The target was an antitermination protein from Enterobacteriaceae, possibly a single domain of it. The site spanned a β-strand, an adjoining helix, the N-terminal loop and a few side chains from other strands.

Target sequence: MKKTKFKNLLPRTEAIASLEVGDSILLAPYNDGEYAREQASIKSAAVRKGMHVALKQVMAVIEGEVVQYMIRVTRIK

The binder, a nanobody, started as: DVQLQASGGGSVQAGGSLRLSCVASQNLFFSVQLGWYRQVPGSQRERVALIDNGKTTYAGSVEGRFTISRDNAKNSIYLQMNNLKPEDSAVYYCRALFSGSYWGQGTQVTVSS

Co-folded model of the target and the binder:
């Protein structure tokens, strides 16, 4: 079977700007999966838009294998 | 780019049922939240039903009457609406969240007393 990888569909700041309170989206990291750097970038973009977000590193698992690490972004305020 | 196409609206007598469908232009595997919203002219859109990681939630006004579901094989989201009331009349929109927010075009639901 072909395995599908997640790709970001919008620029990061545009994706974050579209969030209402309670919304969650998935973002693929731009860089080598360095979560701390991605977390800082996403939180900074959210703050510039007047938002508070919660972040969680998540993984897509297909047939028992991790195929991709991603970041779930939830707007809390 | 994700496109969503909603259908299944129409006119029905109070107490009747309708089933709305929403077809996505891509598979729903990486979707995070899937929902149905409605809007009456002059008001803000209201969330009616949501699927988030397999969990469903409903607005209090529709709980027990409406059911949201998904069919990944058909890239589709559904809203089954039972025991319809005149106050359910609105334009209904489907929404999908991936790495951004995507809205379908509305489908009109009109419930006559």

Numbering is sequential along each chain and follows no antibody scheme. All structures and outcomes here were predicted by a model, and none was tested in the laboratory. Each variant carried mutations in the binder and was compared with the incumbent, the best design up to that point.

## Variant 1: L97N

Leu97, in CDR3, lay against target Asp23 and Ile25. L97N left predicted affinity about unchanged, so the starting design remained the incumbent. Asn97 hydrogen-bonded to the backbone of target Ser24, and binder Arg95 gained a salt bridge to target Glu20. The new polar contacts may have roughly repaid the lost packing.

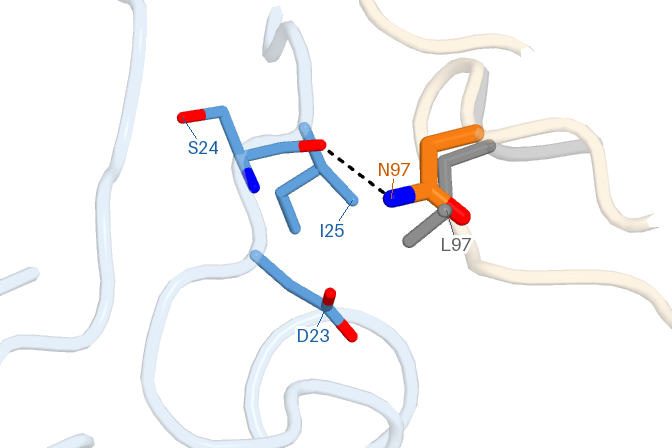
L97N beside target Asp23, Ser24 and Ile25, with the old side chain gray, the new one orange and target residues blue. These views use one predicted model apiece and draw its polar contacts as dashes; only those that persist from model to model count as bonds in the text.

## Variant 2: L97N+G100A

The same mutation was paired with one at CDR3 Gly100, which only grazed target Leu10, Ala15, Ser18 and Ile25. Predicted binding improved, and L97N+G100A became the incumbent.

Ala100 settled against target Leu10 and Ala15, while Asn97 hydrogen-bonded to target Asp23 and the Ser24 backbone. Since L97N alone had been neutral, the gain probably came from the added methyl filling a small hydrophobic gap, perhaps with help from Asn97.

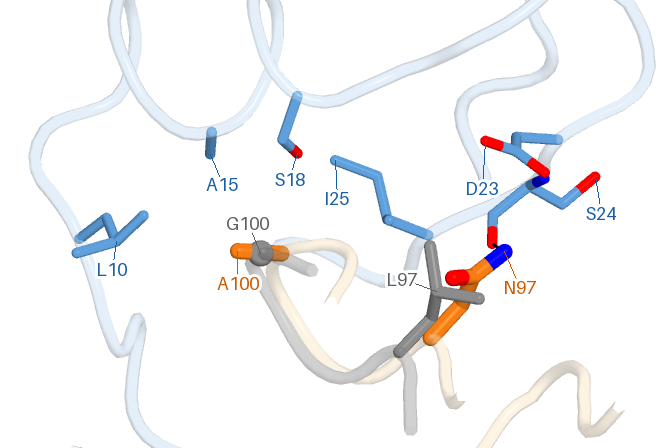
L97N+G100A with target Leu10, Ala15, Ser18, Asp23 and Ser24.

## Variant 3: Q26L+F29M

In CDR1, Gln26 brushed target Leu9 and Phe29 rested on target Ile62. The Q26L+F29M variant was expected to bind far less avidly than the incumbent and was dropped. It could not be placed reliably on the target, so no contacts explained the loss.

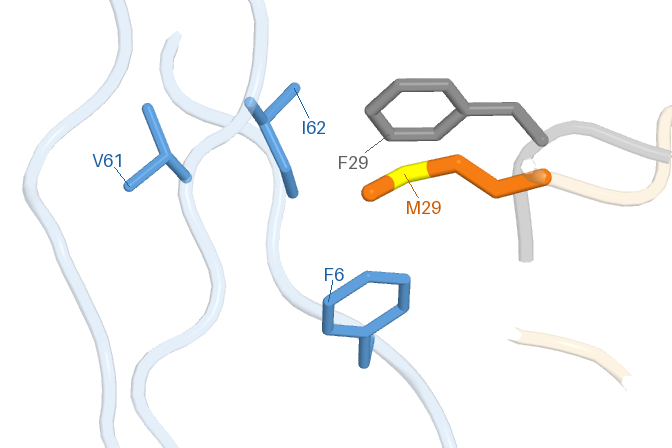
F29M overlaid on the earlier pose, near target Phe6, Val61 and Ile62.

## Variant 4: F30W+Y102F

Phe30 in CDR1 contacted target Thr4 and Phe6, and Tyr102 in CDR3 contacted target Leu9. Under F30W+Y102F, computed affinity moved upward, and both mutations were kept.

Trp30 hydrogen-bonded to the backbone of target Thr4 and covered that residue along with Lys5, Phe6, Ala60 and Met70. Phe102 stayed on target Leu9. An indole offers more surface than a phenyl ring and adds an NH donor, which plausibly suited this patch, although neither mutation was tried alone.

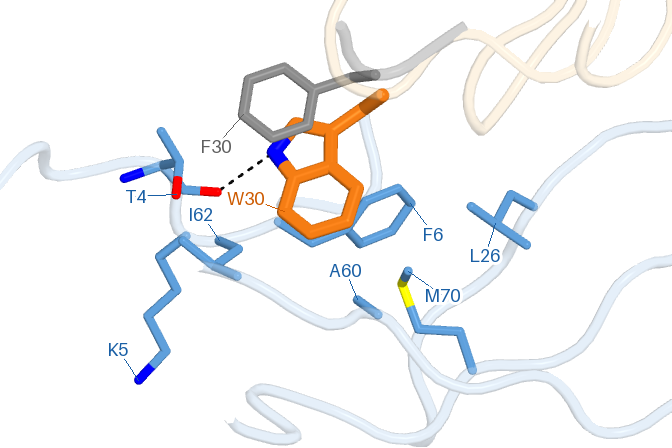
F30W among target Thr4, Lys5, Phe6, Ala60 and Met70.

## Variant 5: D52N+N97D

Asp52 in CDR2 formed a salt bridge with target Arg72, and binder Asn97 bonded to target Asp23 and Ser24. D52N+N97D sharply lowered predicted affinity and was discarded. No dependable complex emerged. Neutralizing position 52 would remove the salt bridge, and an acid at 97 could repel target Asp23, so either might have been responsible.

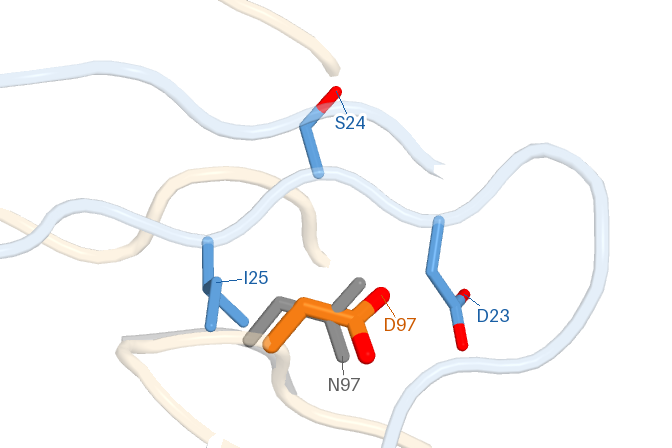
N97D overlaid on the earlier pose, beside target Asp23, Ser24 and Ile25.

## Variant 6: D52E

D52E lengthened the acid paired with target Arg72 by one methylene. Modelled binding improved over the incumbent, and Glu52 was carried forward.

The salt bridge persisted, binder Gln33 regained a hydrogen bond to the backbone of target Gly22, and binder Phe29 came off target Ile62. The longer side chain may have held the charge pair while letting the neighboring loop sit better on the strand.

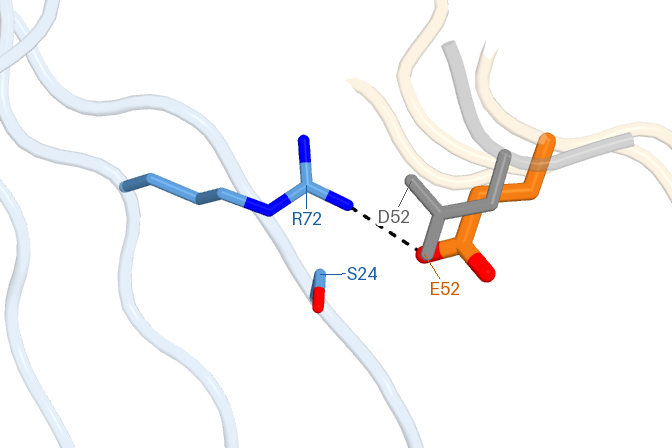
D52E with target Ser24 and Arg72.

## Variant 7: R95Q

Arg95 in CDR3 made a salt bridge with target Asp23 and a hydrogen bond to the backbone of target Ser18. The R95Q variant was predicted to bind less avidly than the incumbent and was not kept.

Gln95 only hydrogen-bonded to target Asp23. Binder Tyr37 and Arg47 also engaged that acid, while binder Asn97 let go of it. The rearranged network apparently did not make up for an arginine that reached both helix and strand.

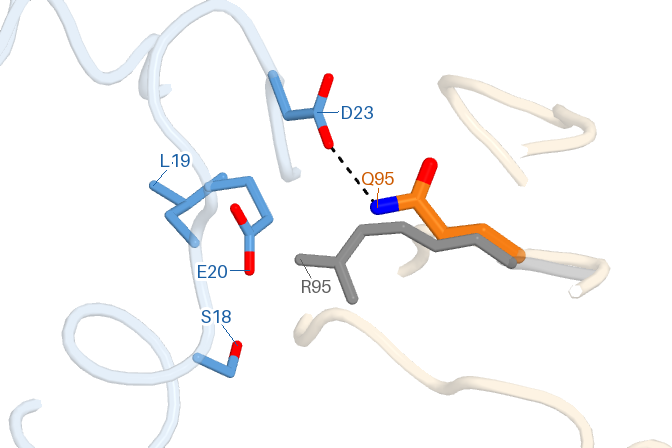
R95Q with target Ser18, Leu19, Glu20 and Asp23.

## Variant 8: F29W+N97K

Binder Phe29 now just skimmed target Lys3, while Asn97 held target Asp23 and Ser24. Under F29W+N97K, predicted affinity fell steeply, and the incumbent stood. The binding geometry was unresolved. Lysine might have complemented the target's acid, but its length, or the bulk of Trp29, may have been hard to accommodate.

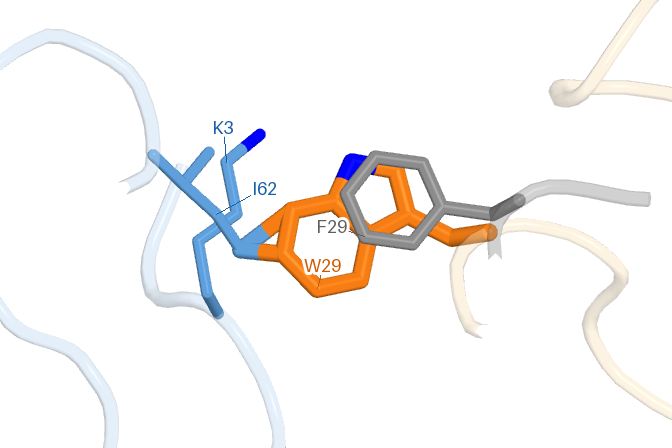
F29W near target Lys3 and Ile62.

## Variant 9: N97F

N97F put an aromatic ring in place of the amide bonded to target Asp23 and Ser24. It greatly lowered computed affinity and was rejected. The model found no convincing placement. Because leucine had served about as well as asparagine, the ring's size and shape were a likelier cause than lost hydrogen bonds alone.

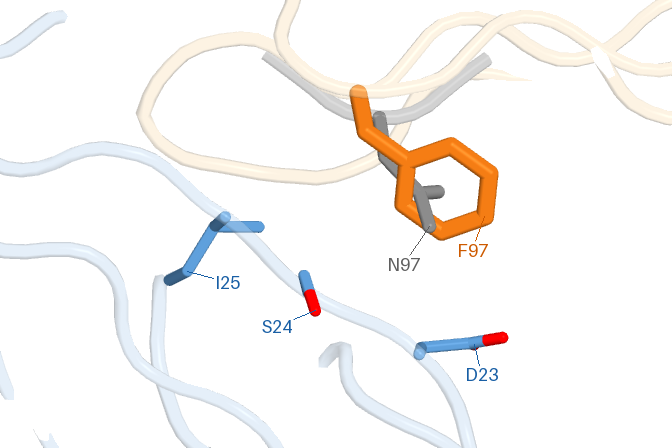
N97F beside target Asp23, Ser24 and Ile25.

## Variant 10: S99E

Ser99 in CDR3 nestled against target Phe6 and Asn8 and hydrogen-bonded to the Leu9 backbone. With S99E, predicted binding was much weaker than the incumbent's, so serine stayed.

Glu99 retained only the contact with target Phe6, and binder Phe98 and Ala100 lost their hold on target Leu9 and Leu10, respectively. A long, charged side chain lacking the hydroxyl probably pushed CDR3 away from the target's loop.

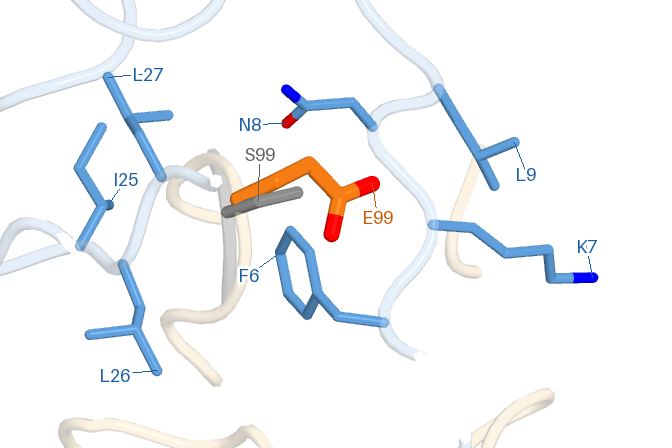
S99E with target Phe6, Lys7, Asn8 and Leu9.

## Variant 11: E52M+R95E

Binder Glu52 and Arg95 paired with target Arg72 and Asp23, respectively. The E52M+R95E variant was expected to bind far less avidly and was set aside. It yielded no trustworthy structure, but erasing one charge pair and making the other repulsive would plausibly account for the result.

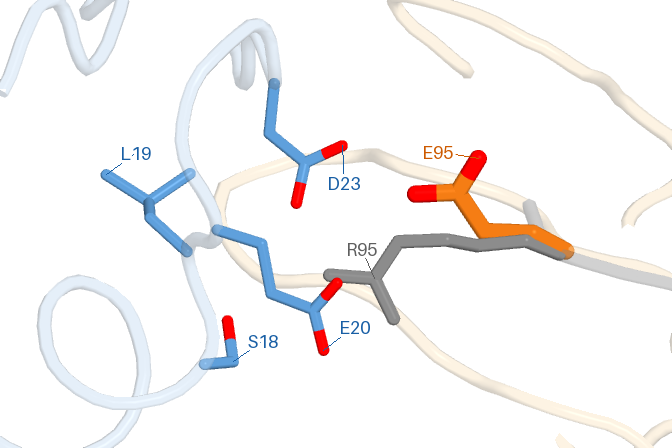
R95E overlaid on the earlier pose, near target Ser18, Glu20 and Asp23.

## Variant 12: F29Y+A100F

Binder Phe29 scarcely reached target Lys3, and Ala100 sat against target Leu10 and Ala15. Under F29Y+A100F, modelled affinity dropped a long way, and neither mutation was retained.

Tyr29 leaned on target Lys3 and Phe100 added target Glu14 and Ser18 to its contacts. However, binder Asn97 lost its bond to target Asp23, and binder Gln26 left target Leu9. The ring at 100 may have acted as a wedge despite touching more residues, though its effect was not isolated.

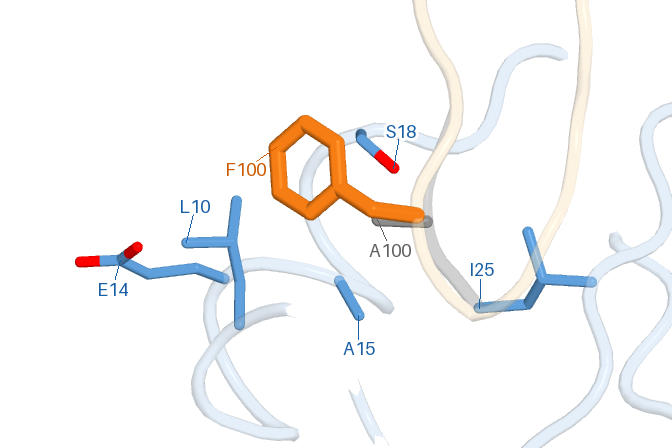
A100F with target Leu10, Glu14, Ala15 and Ser18.

## Variant 13: S99F

S99F removed the serine that touched target Phe6 and Asn8 and bonded to the Leu9 backbone. It cut predicted affinity severely and was dropped.

Phe99 contacted target Phe6, Leu9 and Leu10, but the hydrogen bond was gone, and binder Phe98 and Ala100 again lost the two target leucines. Similar damage from an acid and an aromatic suggested that this position needed small size, a hydroxyl, or both.

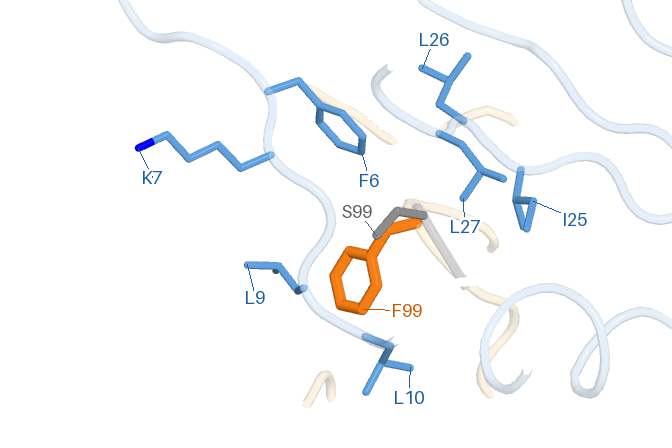
S99F with target Phe6, Lys7, Leu9 and Leu10.

## Variant 14: A100W+F102M

Binder Ala100 met target Leu10 and Ala15, while Phe102 covered target Leu9 and Leu10. With A100W+F102M, computed binding weakened drastically, leaving the incumbent in place. No reliable arrangement was found. Tryptophan probably overfilled the space that suited alanine, although losing the ring at 102 could also have mattered.

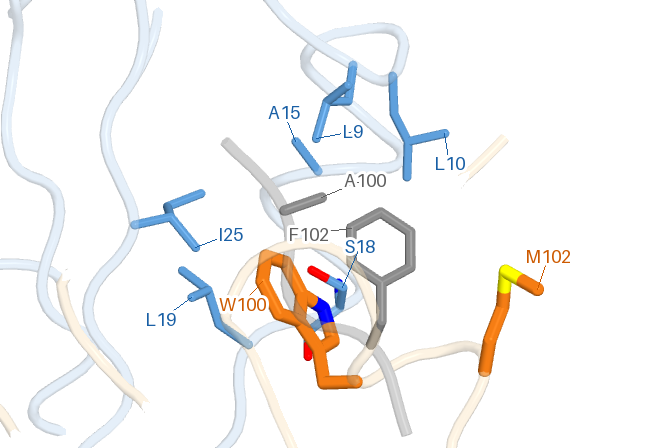
A100W+F102M overlaid on the earlier pose, near target Leu9, Leu10, Ala15 and Ser18.

## Variant 15: V32H

Val32 in CDR1 lay along the target strand at Ser24, Ile25 and Leu26. The V32H variant was predicted to bind far less avidly than the incumbent and was discarded. Its position on the target was uncertain. A larger, polar imidazole presumably fitted poorly where a compact hydrophobic group had been.

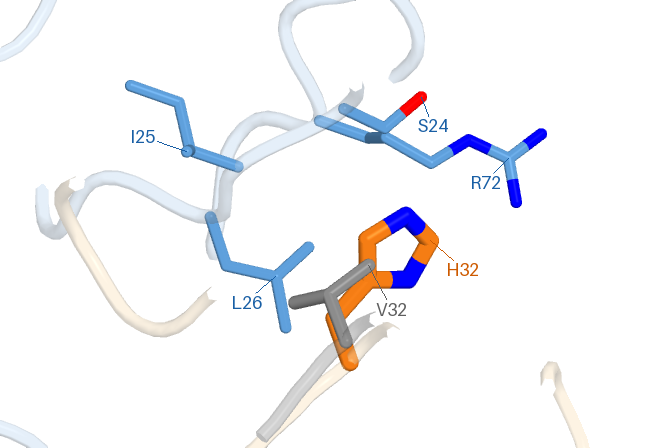
V32H with target Ser24, Ile25, Leu26 and Arg72.

## Variant 16: N97G

N97G deleted the side chain that bonded to target Asp23 and Ser24. Predicted affinity moved sharply downward, and Asn97 was retained.

Gly97 hardly touched target Ser24. Binder Gln33 also lost its bond to target Gly22, and binder Glu52 its bridge to target Arg72. A cavity or a looser backbone may have unsettled the interface. Taken with the earlier substitutions, this pointed to a need for a medium-sized side chain.

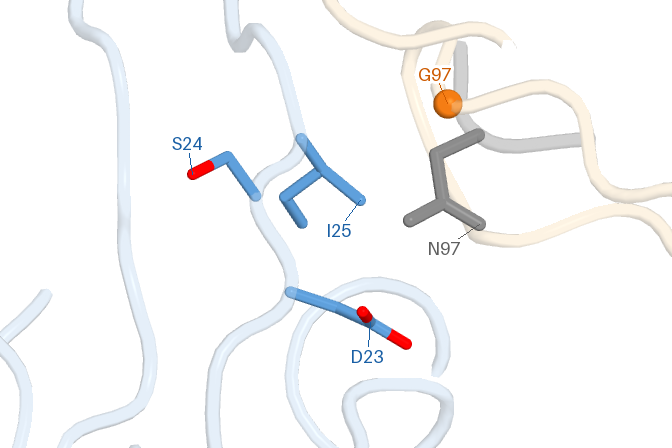
N97G beside target Asp23, Ser24 and Ile25.

## Variant 17: F29K+R95Q

Binder Phe29 made glancing contact with target Lys3, and Arg95 linked target Ser18 and Asp23. F29K+R95Q lowered modelled affinity greatly and was not adopted.

Lys29 found no stable partner, and Gln95 hydrogen-bonded to target Asp23. The binder shifted, taking its Trp30 off target Ala60 and Met70 and its Val32 off target Ser24. R95Q alone had cost less, so F29K probably added harm, perhaps through repulsion from target Lys3.

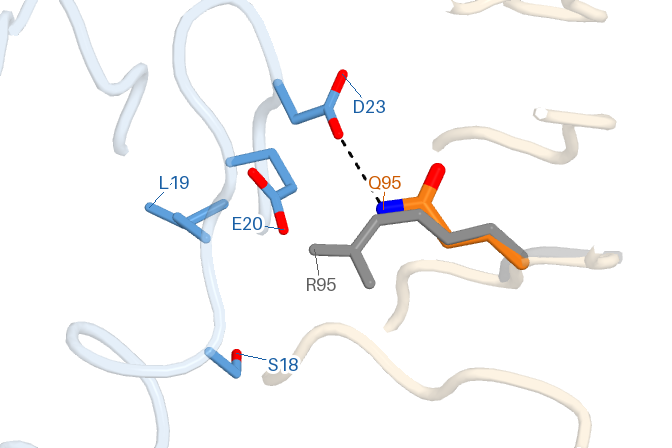
R95Q near target Ser18, Leu19, Glu20 and Asp23.

## The resulting design

The best design was variant 6, which carried F30W+D52E+L97N+G100A+Y102F. It was predicted to bind far better than the starting design, with moderate confidence in the modelled interface.

Final sequence: DVQLQASGGGSVQAGGSLRLSCVASQNLFWSVQLGWYRQVPGSQRERVALIENGKTTYAGSVEGRFTISRDNAKNSIYLQMNNLKPEDSAVYYCRANFSASFWGQGTQVTVSS

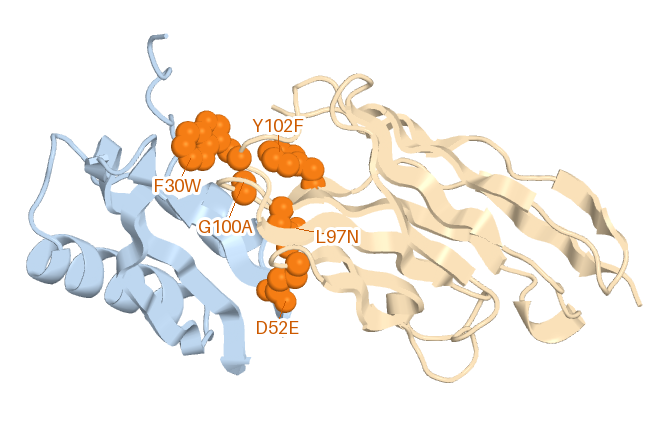
The final complex, with the target pale blue, the binder pale orange and the mutated side chains as orange spheres.

## What the predictions favored

The predictions favored a binder that gripped the target strand through a compact Val32, hydrogen bonds from Gln33 to the backbone of target Gly22 and Ser24, and a backbone pairing between Phe98 and target Leu26. Complementary charges accompanied this grip: an acid at binder position 52, preferably glutamate, for target Arg72, and arginine at 95 for target Asp23 and Ser18. Aromatics covered the hydrophobic surfaces, with binder Trp30 on target Phe6, Leu26, Ala60 and Met70, and binder Phe102 on target Leu9 and Leu10.

Within CDR3, fit appeared to matter more than added surface. The preferred residues were a medium-sized asparagine or leucine at 97, serine at 99 and alanine at 100. The predictions argued against bulky replacements at 32, 97, 99 and probably 100, against glycine at 97, and against giving up either salt bridge. Every variant that replaced binder Phe29 also fared badly, though always alongside a second mutation, so keeping it was the cautious choice.